# Nanobody substitutions against Fe2+ transport system protein A

An aspartate on one strand of bacterial Fe2+ transport system protein A stands out at this binding site, ringed by hydroxyl groups from a nanobody. Every structure and outcome described here is a computational prediction, and none is a measurement.

Target sequence: MNLSEGNIHGKYCVISMDLAFQTQRRLQALGMTLDTEIEILHKKHNGTLAINLRGTRFALGKNISEHIEVVPCQKK

Starting nanobody: QVQLVESGGGSVQAGGSLRLSCAASGVTPSIIMLGWFRQAPGKQREFVAAISLSSGRIYYADSVKGRFTITRDNAKNTMYLQMDSLKPEDTAVYYCNAKTTDSDYTYTSYWGQGTQVTVSS

Structure prediction before any mutation:
Amino acid sequence: MNLSEGNIHGKYCVISMDLAFQTQRRLQALGMTLDTEIEILHKKHNGTLAINLRGTRFALGKNISEHIEVVPCQKK
Amino acid sequence: QVQLVESGGGSVQAGGSLRLSCAASGVTPSIIMLGWFRQAPGKQREFVAAISLSSGRIYYADSVKGRFTITRDNAKNTMYLQMDSLKPEDTAVYYCNAKTTDSDYTYTSYWGQGTQVTVSS
């Protein structure tokens, strides 16, 4: 599944990113790499996500989140 | 240039078991994740299971959790998927996937040719 399909309050682990090089580098600098946990905090009507990544909150447009492949984090 | 070869597919009755293998070969400096995906006729390819070589974490799709087990050989060039309690819904072509990174931190996916798994009721 991709991150844009995630549910509010869902926790997802990144297994792939298929993004333009500069966009991927920017996300990696913010701490988004493979195995990273992302929590979805809010979802706007236009598909923009507010996420928590390593304790930092920021927004992702649907044009970015639909290219981040995730799975629900499997803990416990 | 990673080459992936799947094996172990076949036909089995519901409730049965199969073990898939994925042999990785070729010159690759940085495989960071190995995994299994599947595609049933007329459906999109879906995630099944993965193991991160960088963190050791193992991931399962909810539909297979508790029934499938992904493992890796200590020799580090073969991955397995043990599939138990198989259901007709598990019928699909199963693909091995490897994700690599390069010096520019670009992720690249490599795919095998697939192996058919058929589960009859």

Numbering runs sequentially along each chain, with no antibody scheme. The aspartate is target D35, which hydrogen-bonds to binder S52, S54, S55 and Y59 in CDR2. Binder framework residues F37 and F47 cover neighboring strand residues, and CDR3 reaches the helix carrying target F21, Q24, R25 and Q28. Each candidate is built on the best design so far and compared with it.

## S52G, K99P and Y105L

This variant is predicted to reduce affinity sharply. Binder S52 hydrogen-bonds to target D35, while in CDR3, K99 lies against target I15 and S16, and Y105 against target R25. The candidate has no reliable pose. Glycine removes a hydroxyl and proline restricts the backbone, and either could contribute.

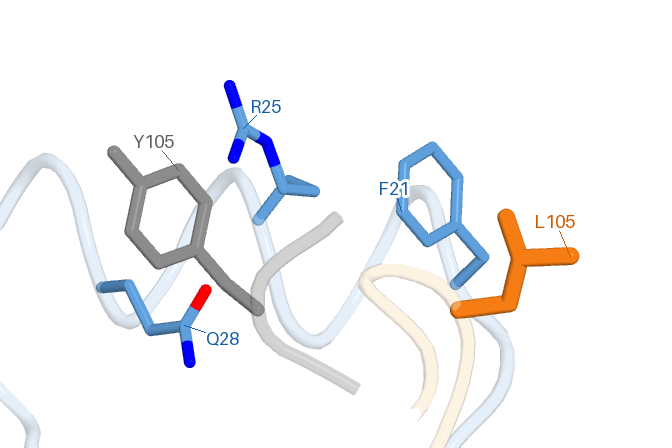
Y105L overlaid on the earlier pose near target F21, R25 and Q28, with the old side chain gray, the new one orange and target residues blue. In every panel, a dashed line is a polar contact in that particular model; the description keeps to bonds found in a majority of the models.

## I58R and S109R

Our model suggests that this pair greatly hinders recognition of the target. Binder I58 in CDR2 only grazes target Q74, and S109 in CDR3 has no stable partner. The arginine variant cannot be placed with confidence, and these sparse contacts do not explain why.

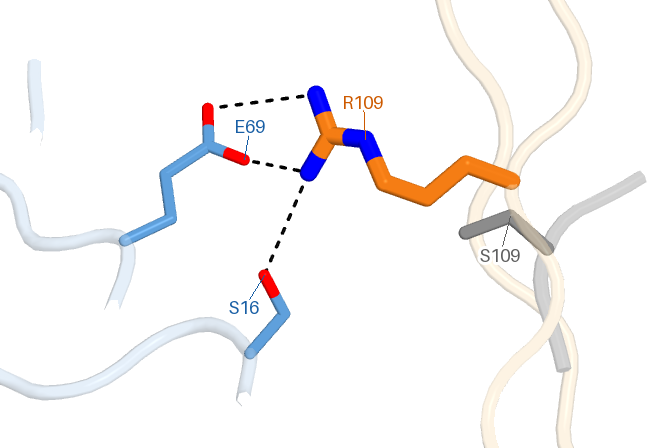
S109R beside target S16 and E69.

## I32Y, M33L and S55L

If tested, this candidate should come out behind the best design so far. In CDR1, binder I32 rests on target L34 and M33 on target I15. The new binding mode is uncertain. Leucine cannot replace the hydrogen bond from binder S55 to target D35, and the reshaped CDR1 may also fit less well.

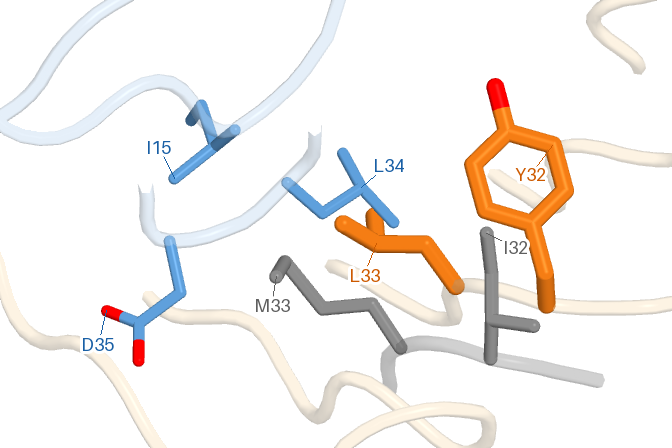
M33L and I32Y near target I15, L34 and D35.

## S52Y, Y59D and D104Y

What follows from these substitutions is a large predicted impairment. Binder S52 and Y59 both bond to target D35, Y59 also covers target C13 and V71, and D104 in CDR3 meets target F21. No dependable complex emerges. A bulky ring and a new negative charge beside target D35 plausibly cause crowding and repulsion.

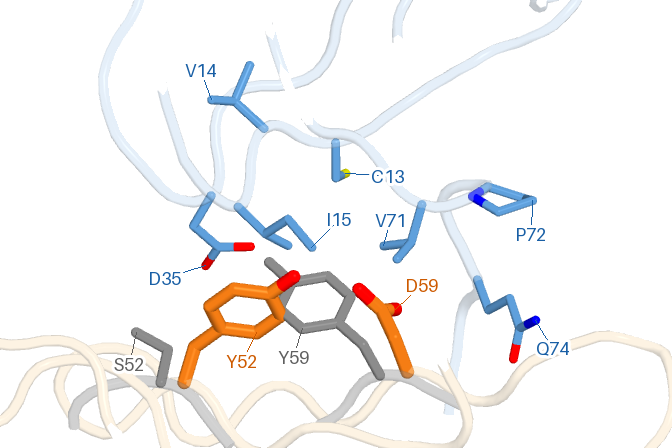
Y59D and S52Y near target C13, D35 and V71.

## S52K, S55N and Y105Q

This set is expected to weaken the complex substantially. Lysine and asparagine can donate hydrogen bonds, but they may lack the geometry that binder S52 and S55 offer target D35. Glutamine also removes the binder ring lying against target R25. With the pose unresolved, these effects cannot be separated.

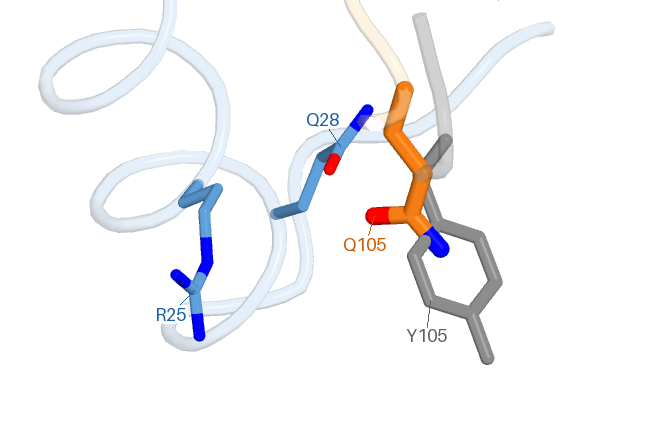
Y105Q near target R25 and Q28.

## R57T and K99V

Predicted affinity improves with this pair. Binder R57 in CDR2 gives up its hydrogen bond to the backbone of target D35, which T57 only brushes. Binder V99 sits against target L34, whereas lysine lay on target I15 and S16. Elsewhere, binder M33 gains target L34, Y59 gains target Q74, and the Y107 backbone bonds to target Q24.

A compact nonpolar side chain may suit this hydrophobic patch better than lysine, though neither substitution is tested alone. Both carry forward.

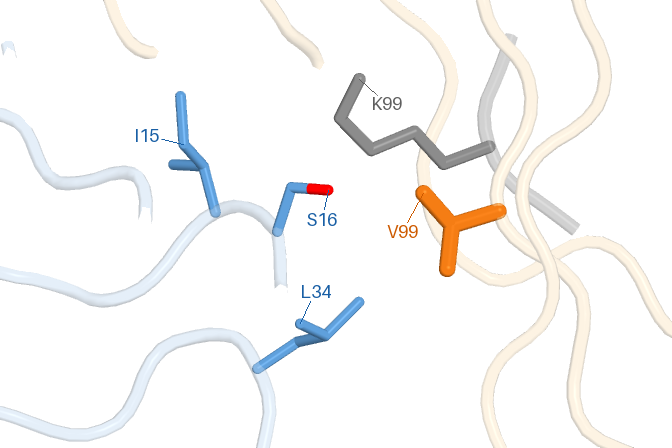
K99V among target I15, S16 and L34.

## S54F, Y105S and Y107A

This variant is computed to lose a great deal of affinity. Binder Y107 in CDR3 spans target M17, Q24, Q28, T33 and L34 and bonds to the L34 backbone, a reach alanine cannot match. Phenylalanine also removes the binder S54 hydroxyl from target D35, and position 105 loses its ring. No convincing arrangement is found.

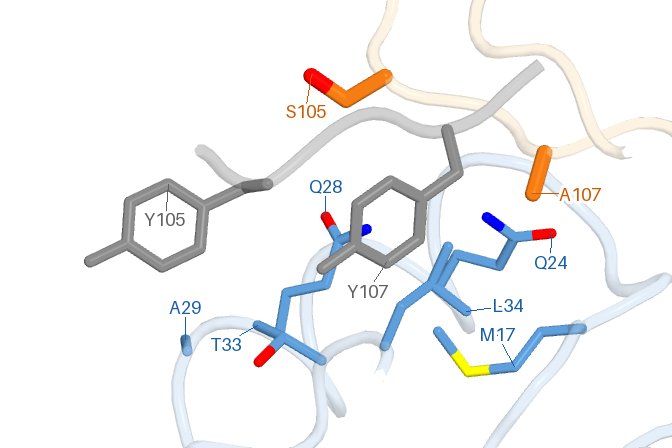
Y107A and Y105S near target M17, Q24, Q28 and L34.

## I58R, T101Q and S109R

The model suggests that this set enhances recognition, and all of it carries forward. Binder R58, like isoleucine, just grazes target Q74. Q101 in CDR3 lightly touches target Q28, where threonine had no stable contact. Binder R109 turns a glancing contact with target S16 into close packing and forms salt bridges with target D18 and E69.

Charge pairing is the likeliest explanation. However, the same arginines fared badly without R57T, K99V and T101Q, so any benefit appears to depend on context.

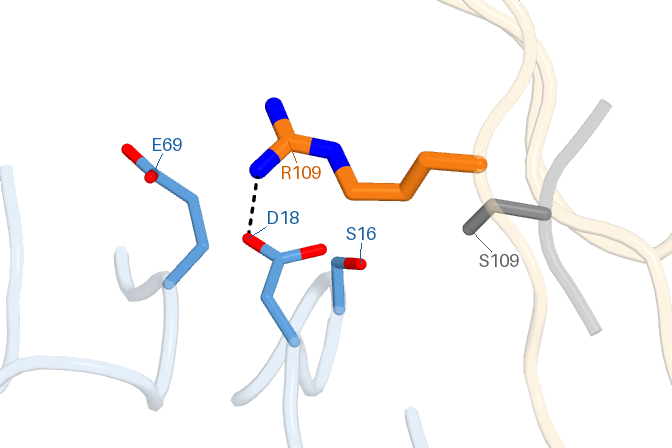
S109R with target S16, D18 and E69.

## S55N, Y105E and T106D

In a test, this candidate should fall far behind the best design so far. Binder S55 bonds to target D35, the Y105 backbone bonds to target Q28, and T106 in CDR3 rests on target F21. The variant's placement is unreliable. Aspartate may be a poor neighbor for that aromatic ring, and asparagine an imperfect substitute for serine.

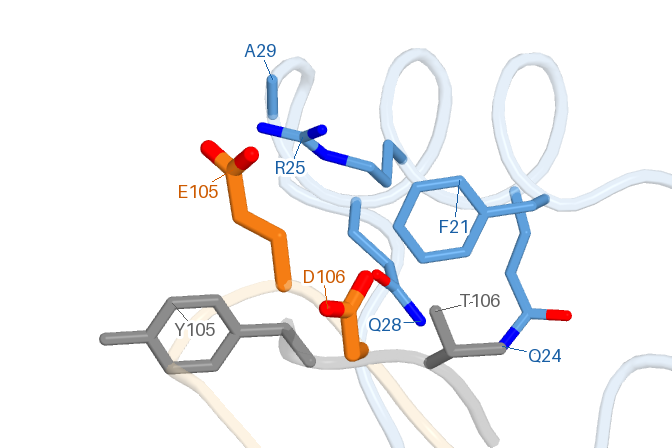
Y105E and T106D near target F21, R25 and Q28.

## I32F and M33K

The modelled consequence of this pair is severe impairment. Binder I32 contacts target L34, and M33 lies across target I15 and L34. Lysine would put a charge into this nonpolar patch, and phenylalanine adds bulk beside it. Both explanations remain inferences, since no trustworthy pose results.

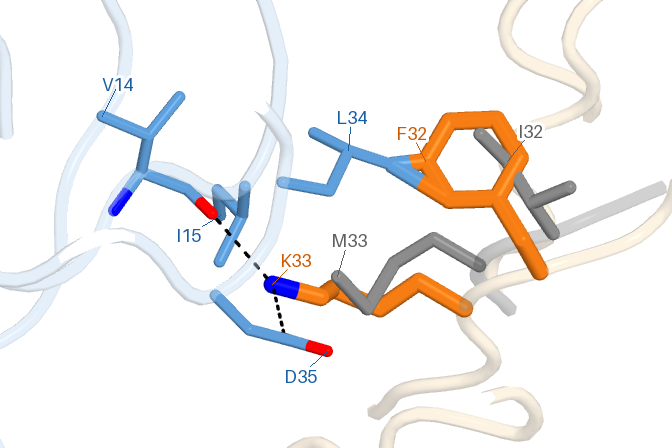
M33K and I32F near target I15, L34 and D35.

## M33F, Y107S and R109N

These substitutions are expected to weaken the complex greatly. Serine cannot cover target M17 and L34 as binder Y107 does, and asparagine cannot form the salt bridges from binder R109 to target D18 and E69. Phenylalanine may also fit target I15 less readily than flexible methionine. The binding geometry is left undetermined.

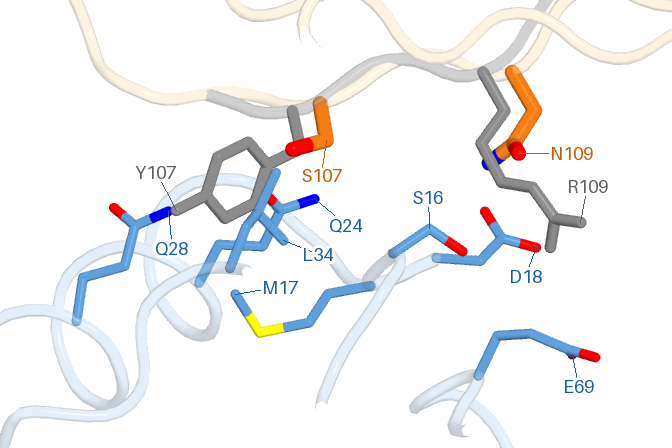
Y107S and R109N near target M17, D18, L34 and E69.

## Y59E and R109Y

Computed affinity is badly compromised by this pair. Glutamate replaces the binder ring covering target C13, I15 and V71 and could repel target D35. Tyrosine at binder position 109 removes the positive charge facing target D18 and E69. The model settles on no clear pose, and both substitutions plausibly worsen the charge match.

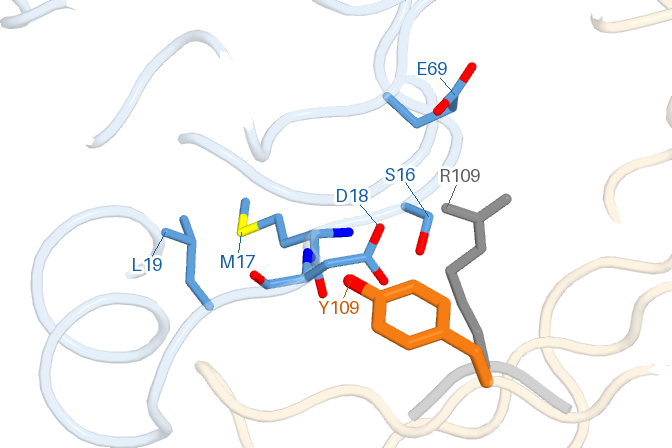
R109Y overlaid on the earlier pose near target S16, D18 and E69.

## Y59K and V99H

This variant is predicted to reduce affinity by a wide margin. Lysine could in principle pair with target D35, but it lacks the flat surface binder Y59 presents to target C13, I15 and V71. Histidine is larger and more polar than binder V99, which meets target L34. The complex is too uncertain to show which matters more.

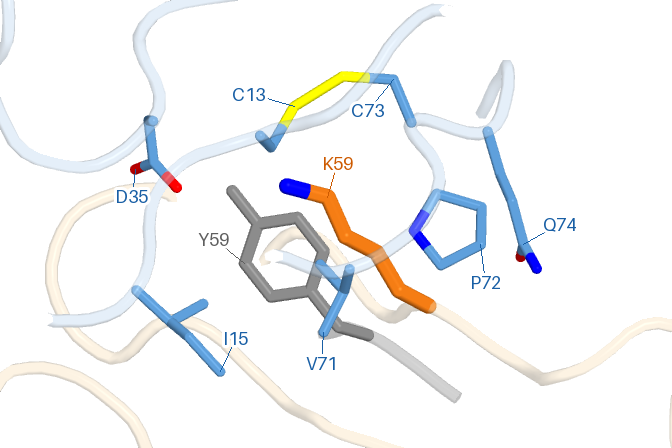
Y59K near target C13, I15, D35 and V71.

## D104I and Y105I

Our model suggests that this pair hinders recognition. Binder D104 has no stable contact by this stage, and I104 only skims target Q28. I105 keeps the backbone bond to target Q28, adds one to target Q24, and packs against target F21, Q24 and R25. Meanwhile, binder Y107 loses its contacts with target Q24 and Q28. The local gain may therefore come at the expense of a more useful neighbor.

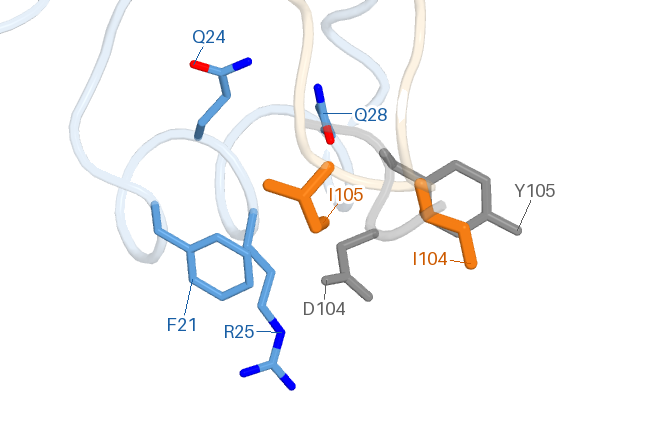
Y105I and D104I beside target F21, Q24, R25 and Q28.

## I32F, Y59Q and Y107V

If tested, this candidate should trail the best design so far by a long way. It removes binder Y59 from target D35 and V71, removes Y107 from target M17 and L34, and enlarges I32 beside target L34. No credible pose is obtained. Glutamine and valine each preserve only part of tyrosine's mix of hydrogen bonding and nonpolar surface, which may explain the loss.

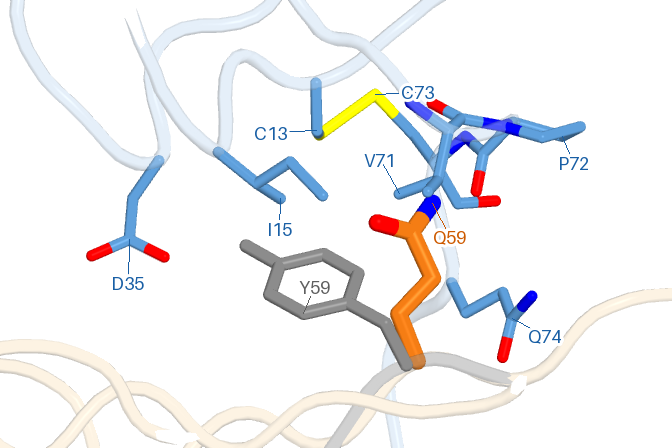
Y59Q overlaid on the earlier pose near target C13, I15, D35 and V71.

## I32A, D104L and Y105G

What follows from this set is a predicted enhancement, and it is kept. Binder A32 only brushes target L34, where isoleucine packed. The L104 backbone gains a hydrogen bond to target R25, and G105 retains the backbone bond to target Q28. Binder V99 loses contact with target L34, and Y107 with target Q28.

Glycine may let the loop settle against the helix in a way that none of the other replacements at 105 allows. That is an inference, since nothing isolates it from I32A or D104L.

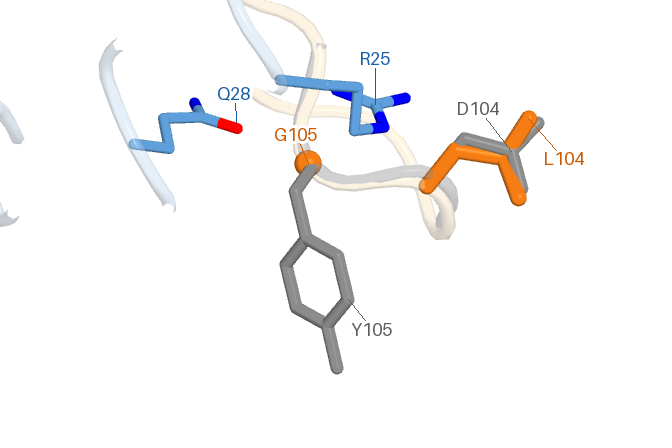
Y105G and D104L beside target R25 and Q28.

## The resulting design

The overall best design carries I32A, R57T, I58R, K99V, T101Q, D104L, Y105G and S109R. It is predicted to bind far better than the starting nanobody, with moderate confidence in the modelled interface.

Final nanobody: QVQLVESGGGSVQAGGSLRLSCAASGVTPSIAMLGWFRQAPGKQREFVAAISLSSGTRYYADSVKGRFTITRDNAKNTMYLQMDSLKPEDTAVYYCNAVTQDSLGTYTRYWGQGTQVTVSS

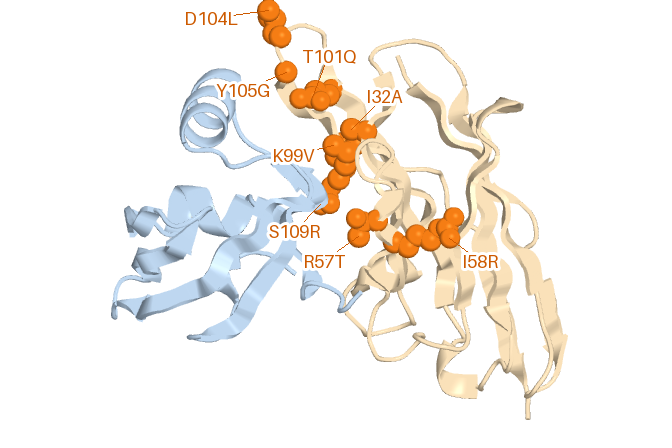
The whole final complex, with the target pale blue, the binder pale orange and side chains that differ from the start as orange spheres.

## What this target wants from a binder

The predictions favor small hydroxyl side chains at binder positions 52, 54 and 55 around target D35. They favor tyrosine at 59, bonding to target D35 while covering target C13, I15 and V71, and tyrosine at 107, spanning target M17, Q24 and L34. Binder M33 provides flexible nonpolar packing on target I15 and L34. Framework F37 and F47, never varied, cover target E69, I15 and V71.

At the edges, the predictions favor arginine at binder 109 facing target D18 and E69, in the context of the other retained substitutions. Along the target helix, they favor backbone hydrogen bonds from binder L104 and G105, with T106 contacting target F21 and R25.

They argue against replacing the CDR2 serines or either of those tyrosines, placing acids near target D35, putting aromatic rings at binder 32 or a charge at 33, and adding helix contacts at the cost of binder Y107. Every candidate combines substitutions, so these preferences are firmer as a pattern than for any single residue.